# Fitting an antibody to a coffee protein

A phenylalanine on a helix, with small alanine, serine and threonine residues for neighbors, marks this site on the target, a bifunctional inhibitor/plant lipid transfer protein/seed storage helical domain-containing protein from Coffea.

Target sequence: MKASYLAVFAMLVLFLSDQPNVSIAVTCDPNALSPCASAFTSSVSQTCCIKIKEQKPCFCEYATNPKYRAFLDSPIAKKISKACNIPIPKCP

Starting antibody Fv: VH: QVQLVESGGGVVQPGRSLRLSCAASGFDFDTSLMHWIRQSPGKGLEWVAIIIPFLNAEYYADSVKGRFTISRDNSKNTLYLQMNSLRAEDTAVYYCAKTSLSSDPNHLAMDVWGQGTTVTVSS VL: DIQMTQSPSTLSTSVGDRVTITCRASQSVDDELAWYQQKPGKAPKLLIYKASSLQSGVPSRFSGSGSGTEFTLTISSLQPDDFATYYCQQEDLGFTFGQGTKLEIK

Co-folded model of the target and the binder:
């Protein structure tokens, strides 16, 4: 048995074990929704719907800021909700 | 009192540049959709550009895309339109207008307009 | 692009008349339609938003109706101050103005 294969395999395992053991979590960043701004002038893009789905867990955090709350209450938010088939969350 | 005041219009030769300003007062500038609209005898009212609050997003009419840039300075409550490579067809009265996302009722209509500033592009 | 067509282009009328101006969209804009009044040398002034809602400070003789592709602005009893040009604007897909309707003294 050639020792070189074992050494290569060991190096590969050590390299893979350095990857973070962190679940993929949503980072709440309202700038991630920038593809949705085109809804003001055109139809809702597929990229917008992808970002809305990704950021959905963050919407009630966003709603604590009155400026983002006004955006969530706007006719544009209703247009996006309808086009992406994603209900606007109700926040306490 | 809500007010928009445009300035910076003038007479310029084709191919030159001009920068318009729109001073805003009496409302929350940071949360307002801001527009430029122009009016000419040949084309009537034509929407030119929008800048959207909270997002780094600006959109333009096809007739000005690549030549005009809308921007805002929230610390000065001022909207700008940088107009490059001006053409005779850009001759118009230019208005700034707002739509407030924080208004009740919340709508997309342009509820306040400035008085306009005249741009003439001629040889 | 959504095209907005107004009719009539010019209307000669008298004080006290009931005036109706129509606006047609090339495709449905739901209720995302506004009406503006413009007097010579002045900026447009918002009258109606969301097809039928009266803007604050606008006299109750103005009303709007319609949805989808056909919309109407009505002035129930024309006053001298109402001689102006009227524009519709859709805001569902971009921002497109009609060509205007000029209301003149007969």
């Amino acid at each position: 048995m050639k020792a070189s294969y074992l050494a290569v395999f060991a190096m590969l395992v050590l390299f893979l074990s350095d990857q973070p053991n962190v679940s993929i979590a949503v980072t709440c960043d309202p700038n991630a929704l920038s593809p949705c701004a085109s809804a003001f002038t055109s139809s809702v893009s597929q990229t917008c719907c992808i970002k809305i789905k990704e950021q959905k867990p963050c919407f009630c955090e966003y709603a604590t800021n009155p400026k983002y709350r006004a955006f969530l209450d706007s006719p544009i938010a209703k247009k996006i909700s309808k086009a992406c088939n994603i209900p606007i969350p109700k926040c306490p | 009192q809500v007010q928009l005041v445009e300035s910076g219009g003038g007479v310029v030769q084709p191919g030159r540049s001009l920068r318009l300003s729109c001073a805003a007062s009496g409302f929350d500038f940071d949360t307002s959709l801001m527009h430029w609209i122009r009016q000419s005898p040949g084309k009537g009212l034509e929407w030119v550009a929008i800048i959207i609050p909270f997002l780094n997003a600006e959109y333009y009419a096809d007739s000005v895309k690549g030549r005009f840039t809308i921007s805002r300075d929230n610390s000065k409550n001022t909207l700008y339109l940088q107009m490059n490579s001006l053409r005779a067809e850009d001759t118009a009265v230019y208005y700034c207008a707002k739509t407030s996302l924080s208004s009740d009722p919340n709508h997309l209509a342009m509820d306040v307009w400035g008085q306009g500033t005249t741009v003439t592009v001629s040889s | 692009d959504i095209q907005m067509t107004q009719s009539p282009s010019t209307l000669s009328t008298s004080v006290g008349d009931r005036v109706t101006i129509t606006c047609r969209a090339s495709q449905s804009v739901d209720d995302e339609l506004a009406w503006y009044q413009q007097k010579p040398g002045k900026a447009p002034k918002l009258l109606i938003y969301k097809a039928s809602s009266l803007q604050s400070g606008v006299p109750s003789r103005f009303s709007g109706s319609g949805s989808g592709t056909e919309f109407t602005l009505t002035i129930s009893s024309l006053q001298p101050d109402d001689f102006a040009t009227y524009y519709c604007q859709q805001e569902d897909l971009g921002f497109t103005f009609g060509q205007g309707t000029k209301l003149e003294i007969k």

All structures and binding effects here come from computation, not experiment. Residues are numbered sequentially along each chain. Each mutant is made from the parent sequence, the best design so far, and compared with it.

## Mutant 1

Q: Heavy-chain D30 forms a salt bridge with target K67, and heavy-chain I50 rests against target F40. What follows from D to L at position 30 and I to W at position 50?

A: The modelled interface deteriorates sharply, and no reliable binding arrangement emerges. The lost charge pairing, crowding by tryptophan, or both could be responsible.

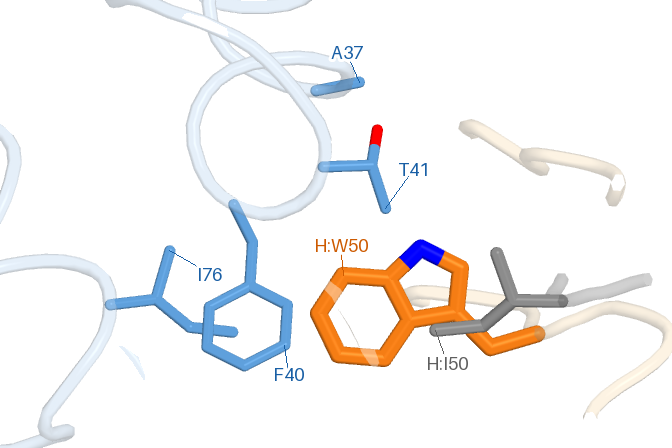
Heavy-chain I to W at position 50 near target A37, F40, T41 and I76, with the old side chain gray, the new one orange and target residues blue. Only one of the repeated predictions is pictured each time, with dashes for its possible hydrogen bonds; the text follows the consensus of the predictions, so the two can differ.

## Mutant 2

Q: Light-chain F95, in CDR-L3, grazes target F40 and T41. What does F to L at position 95 do?

A: It is expected to reduce affinity. Leucine brushes only target F40, and heavy-chain L108 loses its packing against target I76. The ring may support neighboring loops despite making little direct contact.

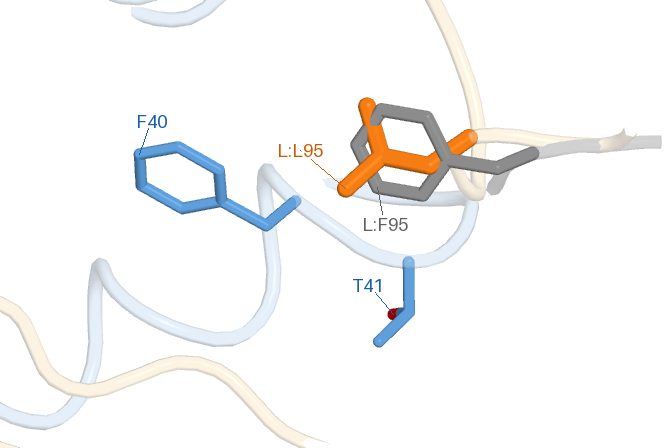
Light-chain F to L at position 95, beside target F40 and T41.

## Mutant 3

Q: Heavy-chain L33 contacts target F40, heavy-chain S102 grazes target A70, and heavy-chain N106 hydrogen-bonds to the A70 backbone and touches target S74. How do L to F at position 33, S to L at position 102 and N to V at position 106 fare?

A: The mutant is predicted to bind far more weakly, with no dependable placement. Valine cannot form side-chain hydrogen bonds, though either enlarged residue might also interfere.

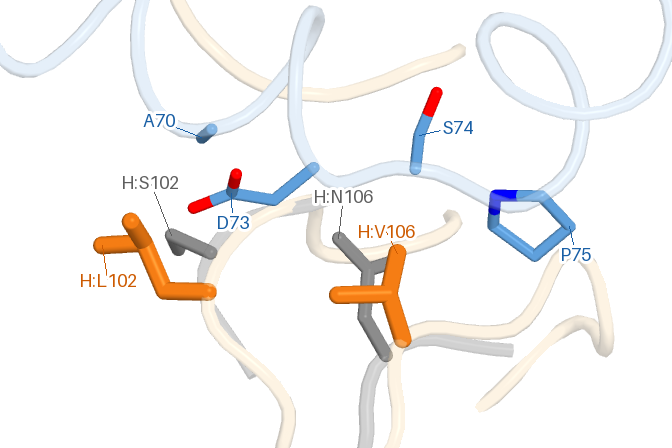
Heavy-chain N to V at position 106 and S to L at position 102, near target A70, D73, S74 and P75.

## Mutant 4

Q: Light-chain L93 lies against target S42, while light-chain F95 skims target F40 and T41. What about L to I at position 93 with F to N at position 95?

A: The modelled interface deteriorates. Isoleucine still meets target S42, but asparagine makes no lasting contact, and heavy-chain N106 loses its packing against target S74. Removing the ring is again a plausible cause.

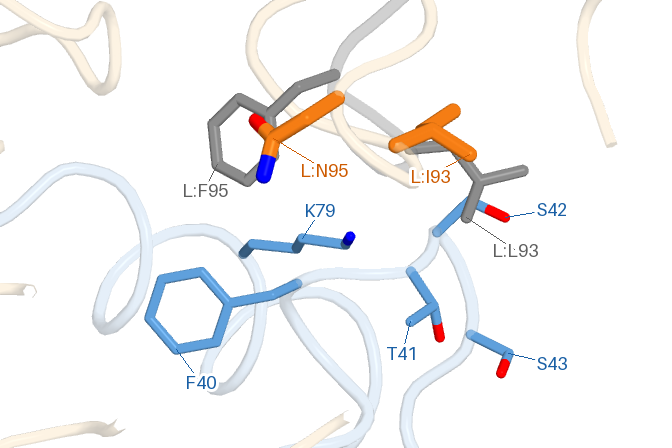
Light-chain L to I at position 93 and F to N at position 95, near target F40, T41 and S42.

## Mutant 5

Q: Heavy-chain T31 touches target K67. Heavy-chain L33 and I52 meet target F40, with I52 also reaching target A37. What comes of T to E at position 31, L to V at position 33 and I to V at position 52?

A: These replacements are expected to reduce affinity greatly, and the complex cannot be modelled with confidence. Two shorter side chains may leave target F40 poorly covered, though glutamate could also contribute.

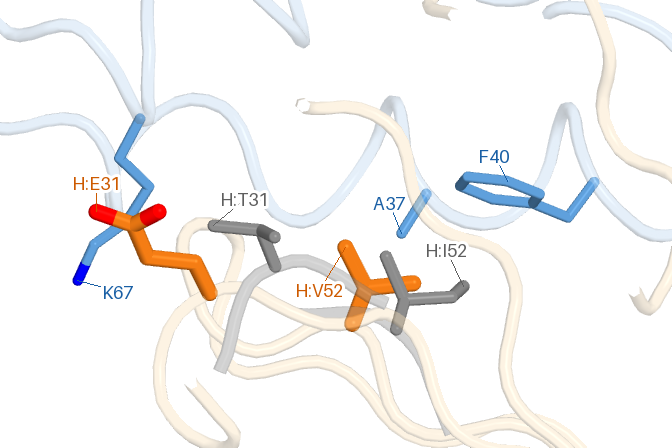
Heavy-chain I to V at position 52 and T to E at position 31, with target A37, F40 and K67.

## Mutant 6

Q: Heavy-chain D28 lightly touches target K67, as light-chain F95 does target F40 and T41. What happens with D to Q at position 28 and F to L at position 95?

A: Much weaker binding is predicted, without a settled orientation. The leucine alone does less harm, suggesting that removing a negative charge near target K67 adds a cost.

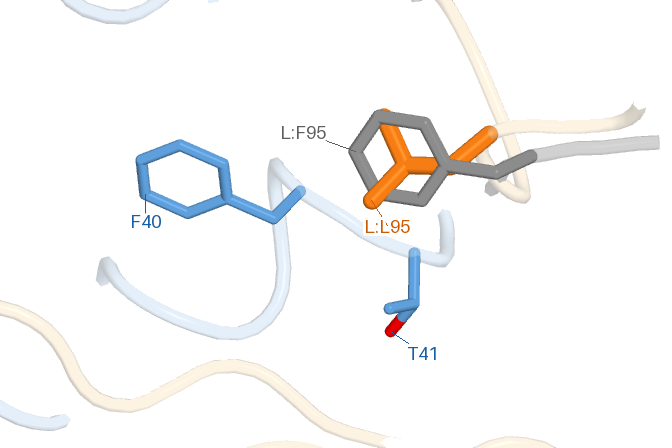
Light-chain F to L at position 95, with target F40 and T41.

## Mutant 7

Q: Heavy-chain S102 skims target A70, light-chain D92 makes a backbone hydrogen bond to target K79, and light-chain L93 contacts target S42. How do S to T at position 102, D to E at position 92 and L to M at position 93 fare?

A: The modelled interface improves, and this becomes the parent sequence. Threonine and glutamate preserve the old contacts, while methionine reaches both target S42 and S43. Light-chain E32 gains packing against target P75, and light-chain G94 switches its backbone hydrogen bond from target T41 to F40. Methionine's reach may help, but no replacement is tested alone.

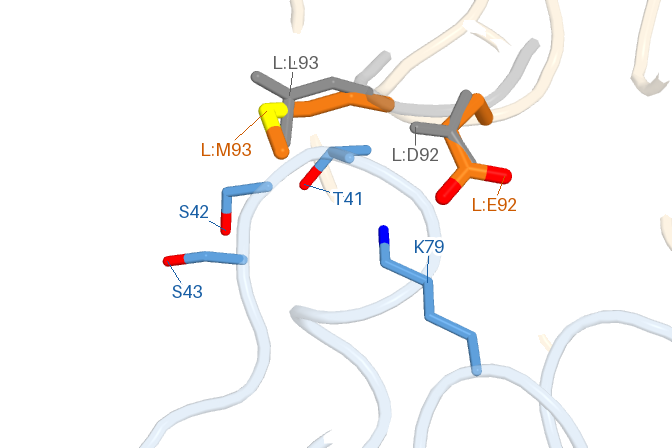
Light-chain L to M at position 93 and D to E at position 92, near target T41, S42, S43 and K79.

## Mutant 8

Q: Heavy-chain H107 grazes target P75, and light-chain E92 has a backbone hydrogen bond to target K79. What follows from H to Y at position 107 and E to K at position 92?

A: The pair is expected to reduce affinity severely, leaving no credible complex. Lysine may be repelled by target K78, K79 and K82, or tyrosine may fit badly.

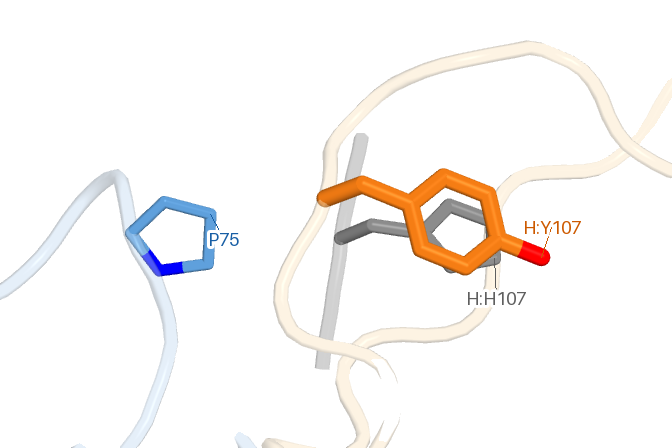
Heavy-chain H to Y at position 107, beside target P75.

## Mutant 9

Q: Heavy-chain L108, in CDR-H3, nestles against target P75 and I76. What does L to F at position 108 do?

A: The antibody is predicted to bind far more weakly, and its placement becomes uncertain. Both residues are hydrophobic, so the ring's bulk or shape is the likely problem.

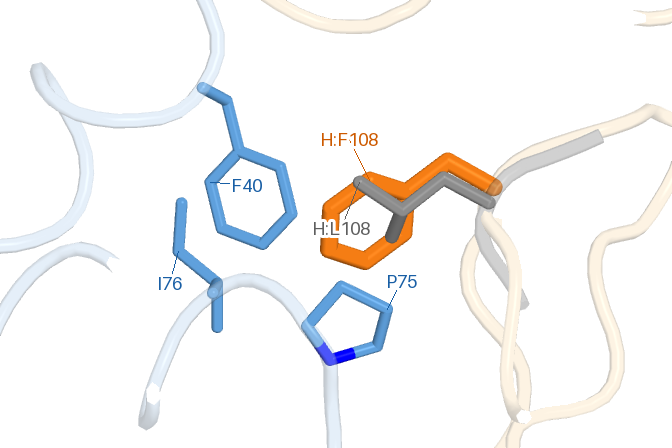
Heavy-chain L to F at position 108, among target F40, P75 and I76.

## Mutant 10

Q: Heavy-chain L101 contacts target A70, and light-chain E32 contacts target P75. What about L to Y at position 101 with E to D at position 32?

A: The modelled interface deteriorates. Tyrosine meets target A70, F71 and S74, while the shorter aspartate only brushes target P75. That looser packing, or an awkward tyrosine fit, may outweigh the added contacts.

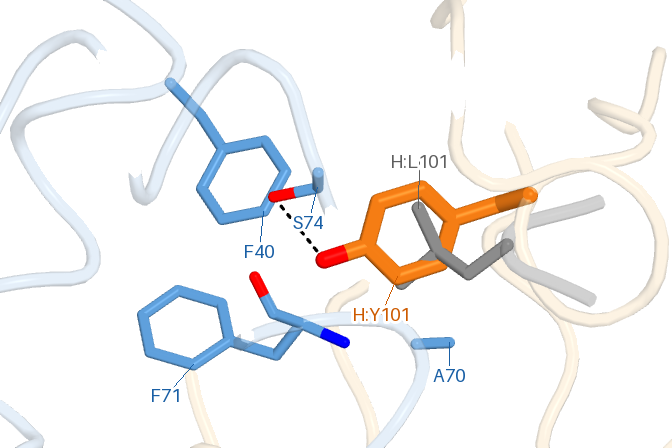
Heavy-chain L to Y at position 101, near target F40, A70, F71 and S74.

## Mutant 11

Q: Heavy-chain F54 rests against target Y68 and F71, and heavy-chain L108 against target P75 and I76. What comes of F to M at position 54 and L to K at position 108?

A: A large drop in affinity is expected. Both residues keep their partners, methionine adds target K67, and light-chain G94 regains its bond with target T41, so contacts do not explain the drop. Placing lysine's charge against a nonpolar patch might.

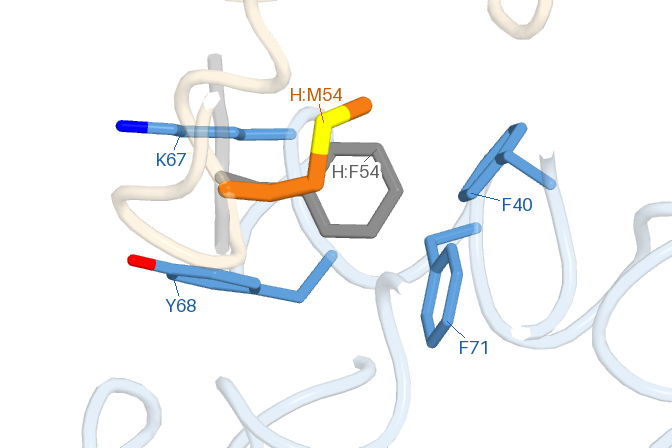
Heavy-chain F to M at position 54, near target F40, K67, Y68 and F71.

## Mutant 12

Q: Heavy-chain I52 touches target F40, and heavy-chain L101 touches target A70. How do I to V at position 52 and L to Y at position 101 fare?

A: This mutant is predicted to bind more weakly. Valine retains target F40, and tyrosine meets target A70 and S74. A second setback involving this tyrosine suggests a poor fit without proving it.

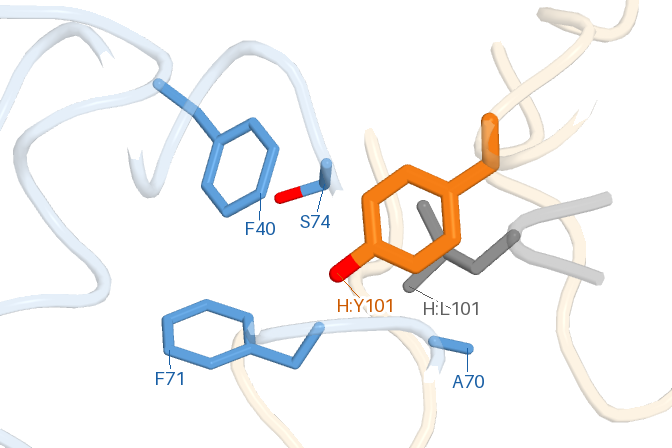
Heavy-chain L to Y at position 101, with target F40, A70, F71 and S74.

## Mutant 13

Q: Heavy-chain F54 meets target Y68 and F71, while heavy-chain L108 covers target P75 and I76. What happens with F to D at position 54 and L to N at position 108?

A: The modelled interface deteriorates badly, with no trustworthy arrangement. Short polar side chains probably sacrifice hydrophobic packing at one or both patches.

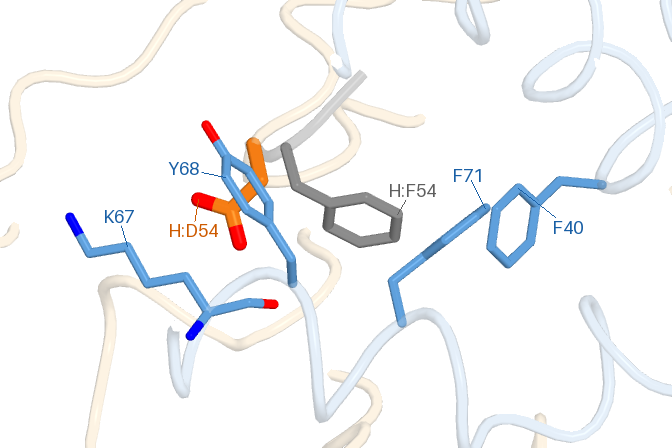
Heavy-chain F to D at position 54, near target F40, K67, Y68 and F71.

## Mutant 14

Q: Heavy-chain L55, in CDR-H2, leans on target A37. What does L to F at position 55 do?

A: It is expected to enhance affinity and joins the parent sequence. The ring spreads across target L33, S34, A37, F40 and F71, although heavy-chain L101 loses its packing against target A70. Phenylalanine apparently fills a largely hydrophobic space that leucine leaves open.

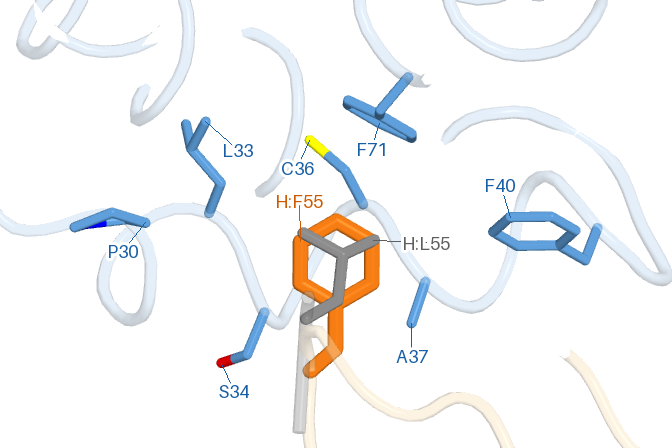
Heavy-chain L to F at position 55, among target L33, S34, A37, F40 and F71.

## Mutant 15

Q: Heavy-chain F54 now contacts target K67 and Y68, and heavy-chain L101 skims target A70, F71 and S74. What follows from F to Q at position 54 and L to M at position 101?

A: The mutant is predicted to bind more tightly and becomes the parent sequence. Glutamine keeps both partners and hydrogen-bonds to the target K67 backbone, while heavy-chain P53 gains a backbone hydrogen bond to that residue. Methionine settles against target F40, F71 and S74. The gain could reflect new hydrogen bonding, methionine's flexible fit, or both.

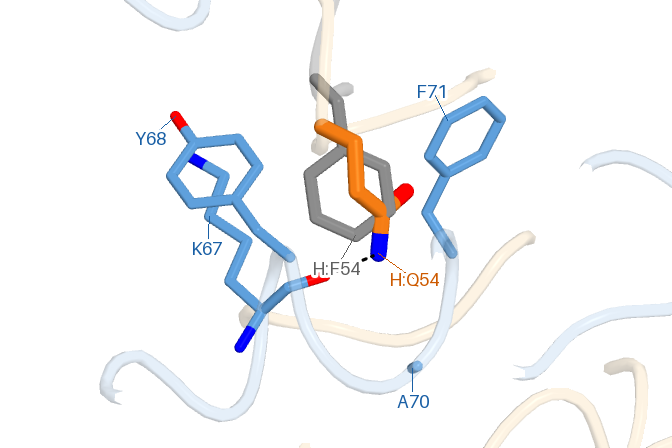
Heavy-chain F to Q at position 54, near target K67, Y68, A70 and F71.

## Mutant 16

Q: Heavy-chain T31 touches target K67, and light-chain E92 makes a backbone hydrogen bond to target K79. What about T to Y at position 31 with E to W at position 92?

A: Predicted affinity is about the same, so the parent sequence stays. Tyrosine adds target P66, and tryptophan lies against target K79 while keeping the bond. Heavy-chain P53 loses its hydrogen bond, but light-chain K50 no longer sits near the like charge of target K78. These effects may cancel.

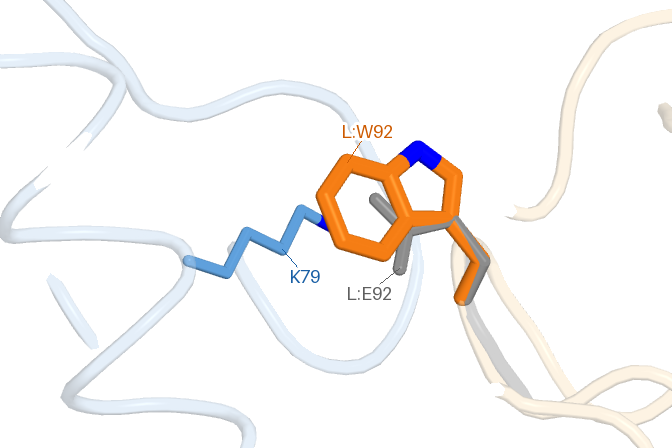
Light-chain E to W at position 92, beside target K79.

## What this target wants

The best design overall is mutant 15, which also carries the replacements of mutants 7 and 14. Its interface is confidently modelled, and it is predicted to bind far more tightly than the starting antibody.

Final sequence: VH: QVQLVESGGGVVQPGRSLRLSCAASGFDFDTSLMHWIRQSPGKGLEWVAIIIPQFNAEYYADSVKGRFTISRDNSKNTLYLQMNSLRAEDTAVYYCAKTSMTSDPNHLAMDVWGQGTTVTVSS VL: DIQMTQSPSTLSTSVGDRVTITCRASQSVDDELAWYQQKPGKAPKLLIYKASSLQSGVPSRFSGSGSGTEFTLTISSLQPDDFATYYCQQEEMGFTFGQGTKLEIK

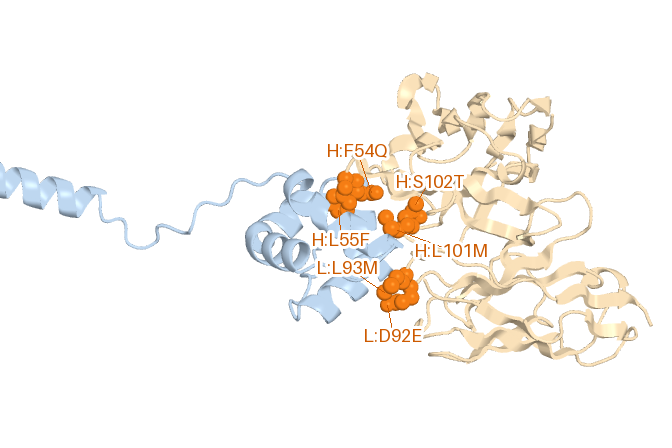
The final complex, with the target pale blue, the binder pale orange and side chains that differ from the start as orange spheres.

The predictions favor hydrophobic cover around target A37, F40 and F71, supplied by heavy-chain L33, I52, a flexible M101 and, most clearly, an aromatic F55. Heavy-chain W47 and Y59 flank target T41, while target P75 and I76 suit the aliphatic heavy-chain L108.

Around this core, the favored design hydrogen-bonds to the target backbone through heavy-chain Q54, Y59 and N106 and light-chain G94. It also extends light-chain M93 over target S42 and S43 and retains the ring of light-chain F95.

The predictions argue against phenylalanine at heavy-chain 108. Less certainly, because these replacements come in combinations, they disfavor polar residues there, tyrosine at heavy-chain 101, resizing heavy-chain 33, 50 or 52, removing acidic residues near target K67, and placing lysine near target K79.